Minibinder variants against the nucleoside diphosphate kinase regulator from Polyangia

Target sequence: MSSPPIVVSVEDRDRLSRLIEQTATAIAESLEVELDRARVLPSHDVPPNVVVMNSDIEYEDTTTGQRRRVRLVYPSDANTTDGRISVLAPLGCALLGLQVGHEIDWRMPGGVRRLRVLGVTPPARKED

Starting binder: DELISKEEFLKQFDEFFDNWLSNYDGSKESKEKYLKIGEKLLKKNPELADEFKEFFGSFYFER

Co-folded model of the target and the binder:
Amino acid sequence: MSSPPIVVSVEDRDRLSRLIEQTATAIAESLEVELDRARVLPSHDVPPNVVVMNSDIEYEDTTTGQRRRVRLVYPSDANTTDGRISVLAPLGCALLGLQVGHEIDWRMPGGVRRLRVLGVTPPARKED
Amino acid sequence: DELISKEEFLKQFDEFFDNWLSNYDGSKESKEKYLKIGEKLLKKNPELADEFKEFFGSFYFER
Repeated sequence: MSSPPIVVSVEDRDRLSRLIEQTATAIAESLEVELDRARVLPSHDVPPNVVVMNSDIEYEDTTTGQRRRVRLVYPSDANTTDGRISVLAPLGCALLGLQVGHEIDWRMPGGVRRLRVLGVTPPARKED
Repeated sequence: DELISKEEFLKQFDEFFDNWLSNYDGSKESKEKYLKIGEKLLKKNPELADEFKEFFGSFYFER
């Protein structure tokens, strides 16, 4: 059973598709699969609790209780020292399209590492 | 090579994983970097190495 489709805006889907075409990595291929089955909505219809490009995300590692805050960005804007994480990094790819309360699991030796989305701050709207 | 306890190994693995999550990009350079870091860590506790080798040898992602 596959996970439910992620939600993405039309604008993000279009820009991400161009990025994926230019990138020959396993992460980009995985993102392409997710985008091909995504629920695509106009930007104004995407709920504010959904992780979109350029949003700020607070999440928790439920195994350790450690909380982090990052911004999901395109690769050219990435700077992990400043908390700006590329959508083509494992964390960024996994966060895209999740909602507050949703979790990401990584299977590892000794168990599962689980991250839970605690909050999303969407980017400033560019349309009115 | 300096051997470390299971507790210290798991702590260093958690740090490695957190860094990989944010910085790995799938490029040849990134793969070589993280494989080298992983190899160094595996040598520090050979008993645990078999459990962790699969992770360092493949970069699978699941949602």

All structures here are computed, and every verdict on binding comes from a prediction rather than a measurement.

F17Q+S27Y is predicted to impair binding severely relative to the starting design. F17, in the binder's first helix, packs against target W106, M108 and R113, while binder loop residue S27 only grazes target T25. The variant cannot be placed reliably, so its contacts are unknown. Trading a ring for a polar amide may strip a hydrophobic patch of its cover, though the bulky tyrosine could also contribute. The starting design remains the running best.

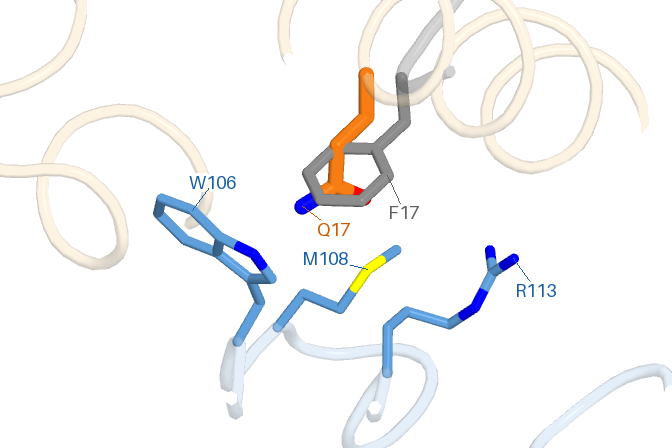
F17Q beside target W106, M108 and R113, with the old side chain gray, the new one orange and target residues blue. The close-ups each come from a single predicted structure, whose polar contacts are dashed; some don't hold up in repeat predictions, and the text doesn't count them.

S22M+F52Y is predicted to improve binding. In the first helix, S22 only brushes target T80, I85, A89 and L91, whereas the longer methionine packs against target R68, I85 and L91. Y52, in the third helix, rests on target P109 as the phenylalanine did, and binder F55 loosens from target M108. Added nonpolar contact at 22 is a plausible cause, although neither substitution is tested alone. Both enter the running best.

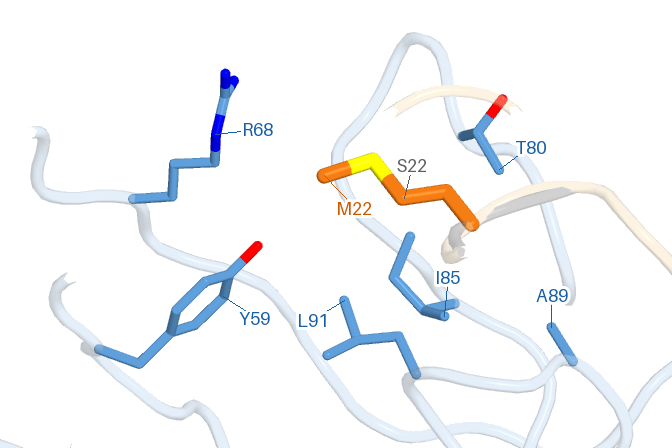
S22M among target Y59, R68, T80, I85, A89 and L91.

D14E+E62N leaves predicted binding essentially unchanged. The first-helix aspartate forms a salt bridge with target R113, but the longer glutamate only skims target T64 and R113. Binder loop position 62 has no lasting contact either way, and binder F55 settles onto target M108 and P109. The salt bridge may be dispensable, or its loss may be offset. Neither substitution is kept.

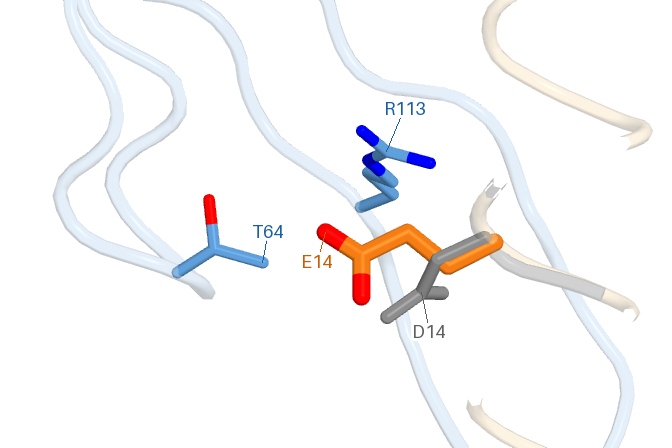
D14E with target T64 and R113.

L21E+D25S is inferior to the running best by the score. L21, in the first helix, makes a backbone-to-backbone hydrogen bond with target L91 and packs on target W106. Glutamate keeps the bond and packs on L91, but leaves W106 and pairs with target R113, which loses its salt bridge to binder D14. The binder's loop position 25 stays in light contact with target T25, I27 and L88. A carboxylate probably suits the nonpolar surroundings of 21 poorly, and the pair is dropped.

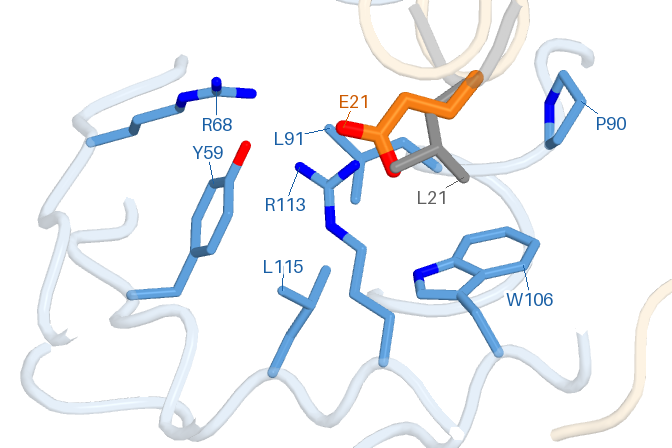
L21E amid target Y59, R68, P90, L91, W106, R113 and L115.

D18E+L21M is predicted to be tolerated, with no gain. Glutamate preserves the salt bridges from binder position 18 to target R68 and R113, but comes near the like-charged target D61. Methionine retains the backbone bond and packs on target L91 and L115 in place of W106. A flexible hydrophobic chain thus seems an adequate replacement for leucine. The running best stands.

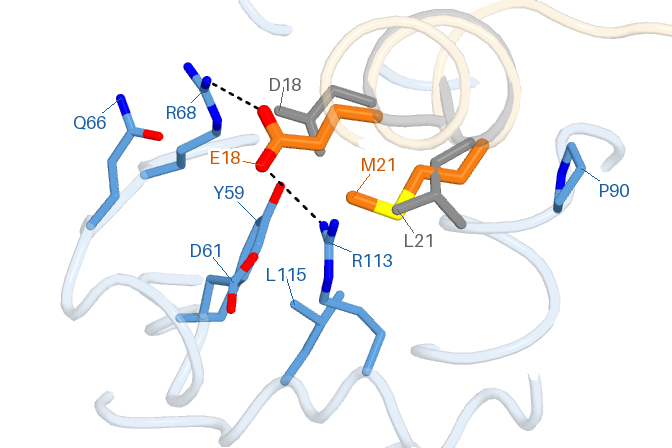
D18E and L21M with target Y59, D61, Q66, R68, P90, R113 and L115.

L21V+N23W is predicted to destabilize the complex. Valine keeps the backbone bond and packs on target L91 and W106. N23, late in the first helix, hydrogen-bonds to target T80, and tryptophan gives up that bond to lie against target N79, T80 and I85. The lost polar contact may cost more than the ring supplies, or the short, beta-branched valine may fit the helix and its site less well. Neither is carried forward.

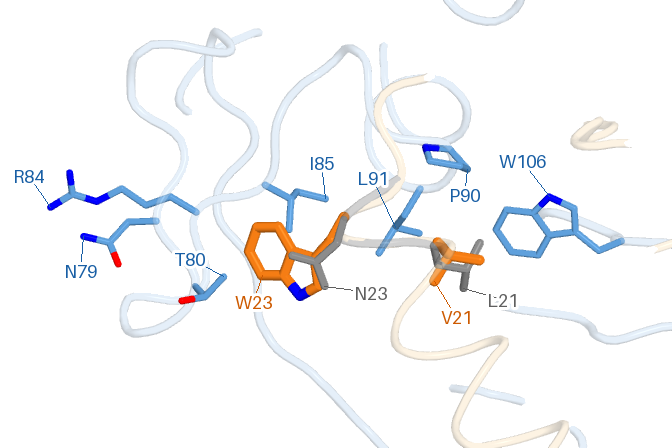
L21V and N23W with target N79, T80, R84, I85, P90, L91 and W106.

F13Y+F55Y scores about level with the running best. In the first helix, Y13 packs on target M108 just as F13 does. In the third, Y55 turns a glancing contact into packing on target R107, M108 and P109. Binder F59 also reaches target I27 and P90, and binder F61 meets target I104. Both hydroxyls appear to be accommodated, but the extra contacts bring no predicted benefit, and the variant is set aside.

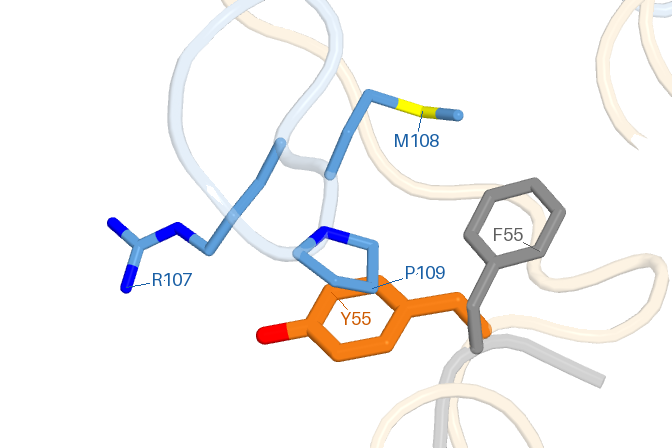
F55Y next to target R107, M108 and P109.

G26L+F55I is predicted to be highly damaging. Beforehand, binder loop residue G26 lightly touches target T25, and binder F55 lightly touches target M108 and P109. The variant has no dependable pose, and such slight contacts do not explain the drop. Glycine can adopt backbone angles unfavorable to leucine, so the loop may be distorted, but isoleucine in the third helix cannot be ruled out. The running best is unchanged.

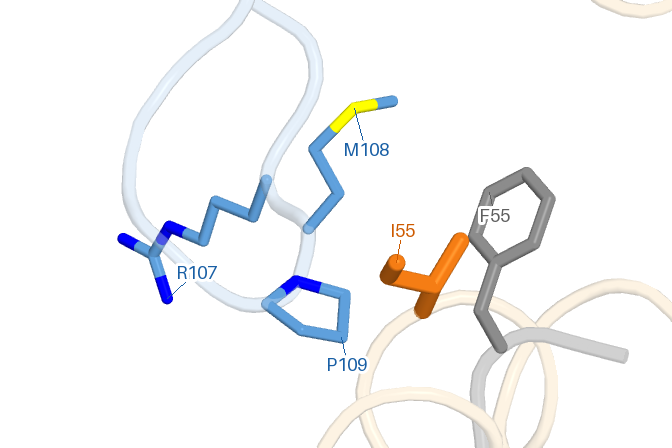
F55I near target R107, M108 and P109, with the variant superimposed on the earlier design's pose.

Y60P+R63N makes little difference to predicted binding. Both positions lie in the binder's C-terminal tail, where 60 has no steady contact before or after. Asparagine gives up the packing and salt bridge of R63 with target E34, while binder F55 closes onto target M108 and P109. That terminal charge pair appears to matter little. Neither substitution is retained.

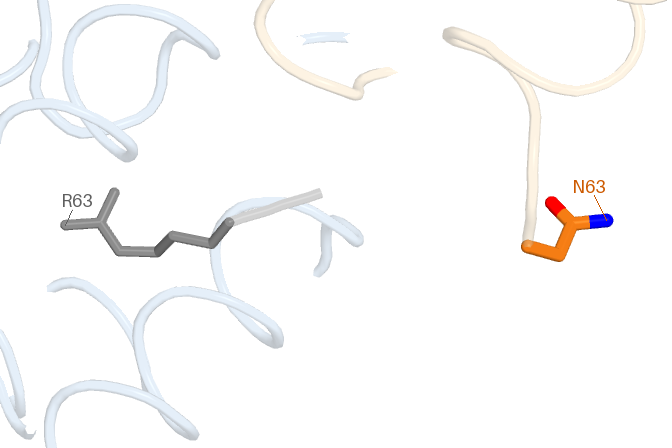
R63N, with the old binder superimposed on the new pose and no target residue near enough to draw.

F59M+R63Q is predicted to be advantageous. Tail position 59 makes no stable contact as either residue, and Q63 exchanges the salt bridge to target E34 for a faint touch on target A26 and E29. Binder F55 gains packing on target M108, while binder D14 loses its bridge to target R113. These contacts leave the gain unexplained, since F55 also tightens in variants that score no better. This becomes the running best.

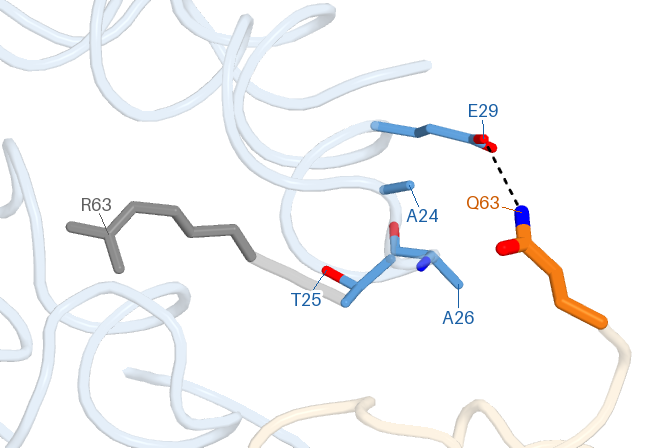
R63Q near target A24, T25, A26 and E29, with the old binder superimposed on the new pose.

F17Y+F55R is far inferior by the score. Binder F17 packs on target W106, M108 and R113, but tyrosine holds only M108. Binder F55 packs on target M108 and P109, whereas arginine merely brushes R107 and M108. Binder F13 loses M108 as well. A hydroxyl and a positive charge arrive together in a largely hydrophobic cluster, and either could be loosening it. Both are discarded.

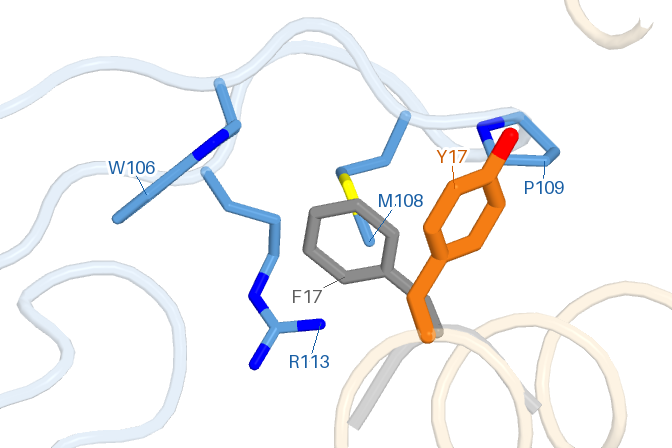
F17Y with target W106, M108, P109 and R113.

W20Y+D25S is predicted to be neutral. In the first helix, tyrosine packs on target P90 as tryptophan does, suggesting that either aromatic face suits the proline ring. Binder position 25 still only skims target T25 and L88. The tolerance of D25S here points toward L21E as the likelier liability in their earlier pairing. The running best stays.

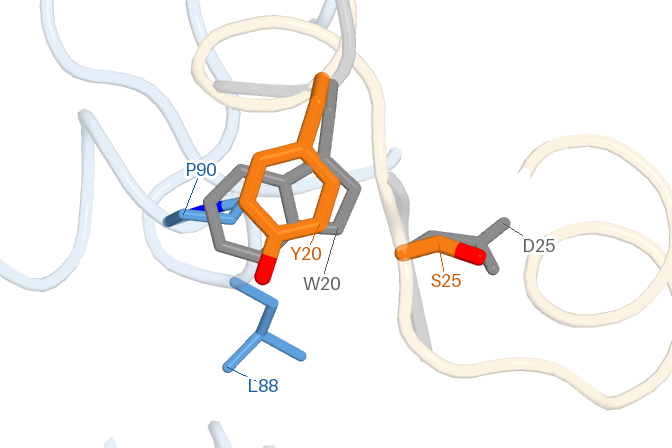
W20Y and D25S with target L88 and P90.

Y60R+Q63F neither improves nor impairs predicted binding appreciably. Binder position 60 remains without a steady partner. F63 packs on target I27 and P90, replacing the glutamine's light contact with target A26 and E29, and binder D14 regains its bridge to target R113. Added hydrophobic contact from the tail again fails to pay, perhaps because a flexible end is costly to hold in place. The pair is not adopted.

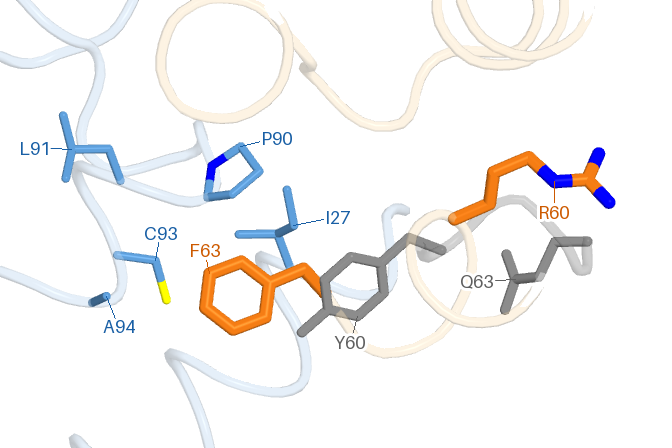
Y60R and Q63F with target I27, P90, L91, C93 and A94, the old binder superimposed on the new pose.

N45H+G57Y is predicted to stabilize the complex. Neither binder position, 45 in a loop or 57 in the third helix, contacts the target steadily before or after. The bridge from binder D14 to target R113 returns, though it also returned in the previous variant without benefit. In this model binder F55 packs on target W106, R107 and M108, and binder Y60 on target A26 and I27. The effect is presumably indirect, perhaps a firmer helix once glycine is replaced. Both substitutions join the running best.

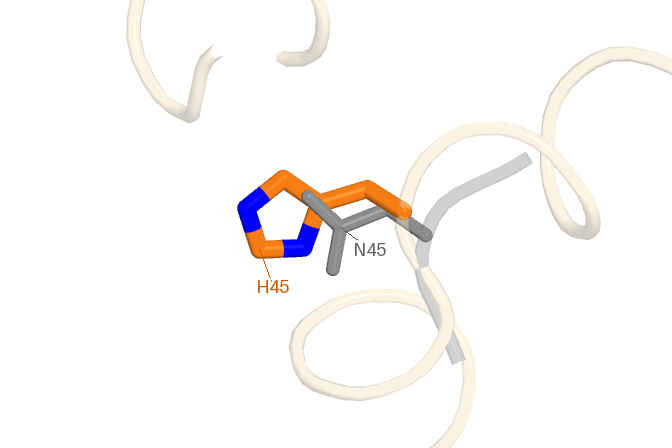
N45H, with no target residue close enough to be drawn.

F55V+Y60D is predicted to be tolerated, without improvement. Valine keeps target M108 but loses the ring's contacts with target W106 and R107. Aspartate barely reaches target A26, where the tyrosine packed on A26 and I27. Neither ring seems essential, and the acceptance of beta-branched valine casts more suspicion on G26L than on F55I in that earlier variant, although the backgrounds differ. The running best is retained.

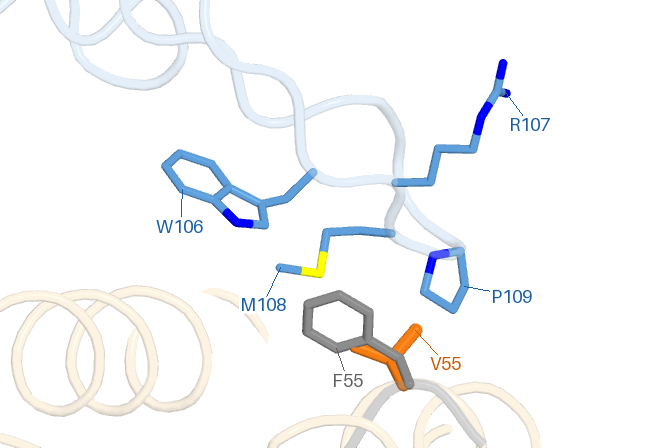
F55V beside target W106, R107, M108 and P109.

F13Y+L21F is predicted to impair binding sharply. Binder Y13 still packs on target M108, and binder F21 keeps the leucine's packing on target P90, L91 and W106 and its backbone bond to L91. The contacts therefore do not account for the loss. Because F13Y was tolerated earlier alongside F55Y, the likelier cause is a rigid ring that is too bulky at 21. The variant is not kept.

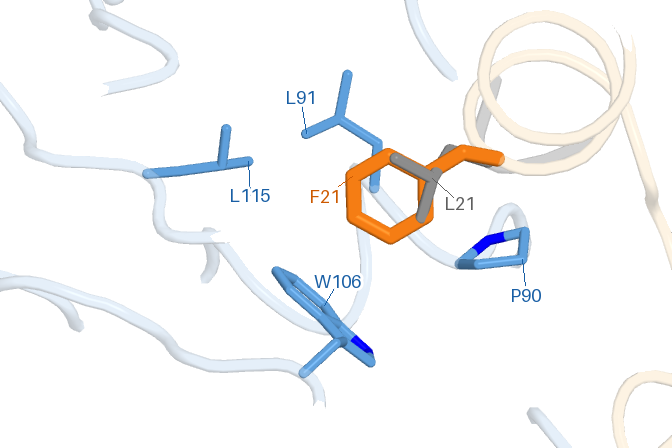
L21F among target P90, L91, W106 and L115.

The overall best design carries S22M+F52Y, F59M+R63Q and N45H+G57Y. It is far superior to the starting design by the score, and its interface is predicted with confidence.

Final binder: DELISKEEFLKQFDEFFDNWLMNYDGSKESKEKYLKIGEKLLKKHPELADEYKEFFYSMYFEQ

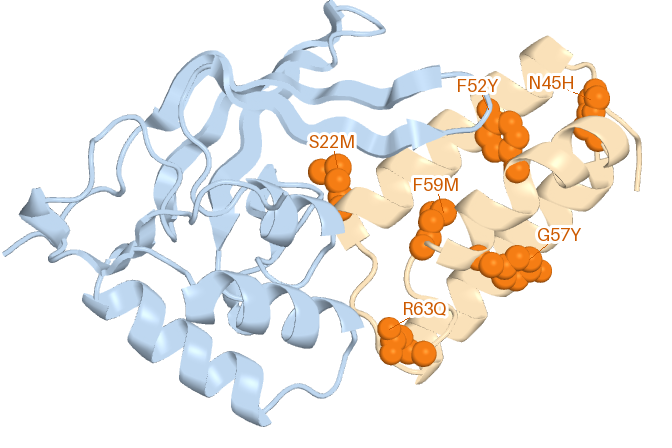
The final complex, with the target pale blue, the binder pale orange and side chains that differ from the start as orange spheres.

The predictions favor a binder whose first helix covers the nonpolar surface formed by target P90, L91, W106 and M108. Binder F13 and F17 meet M108, with F17 also on W106, and an aromatic residue at 20 lies on P90. Binder position 21 supplies a backbone hydrogen bond to L91 and does best with a medium hydrophobic side chain, leucine or methionine. Alongside, binder M22 packs on target T80 and I85, binder N23 hydrogen-bonds to T80, and binder Y24 covers target I27 and P90. Acidic residues at binder 14 and 18 complement target R113, although the bridge from 14 appears optional.

From the third helix, binder E51 and Y52 rest on target P109, and position 55 accepts phenylalanine, tyrosine or valine against target M108. Extra tail contacts bring no consistent predicted gain, while changes away from the interface can help. Since substitutions come in pairs, the warnings are inferences: the predictions favor avoiding added polarity at binder 17, a charged, short or aromatic side chain at 21, tryptophan at 23, a bulky replacement for G26 and arginine at 55.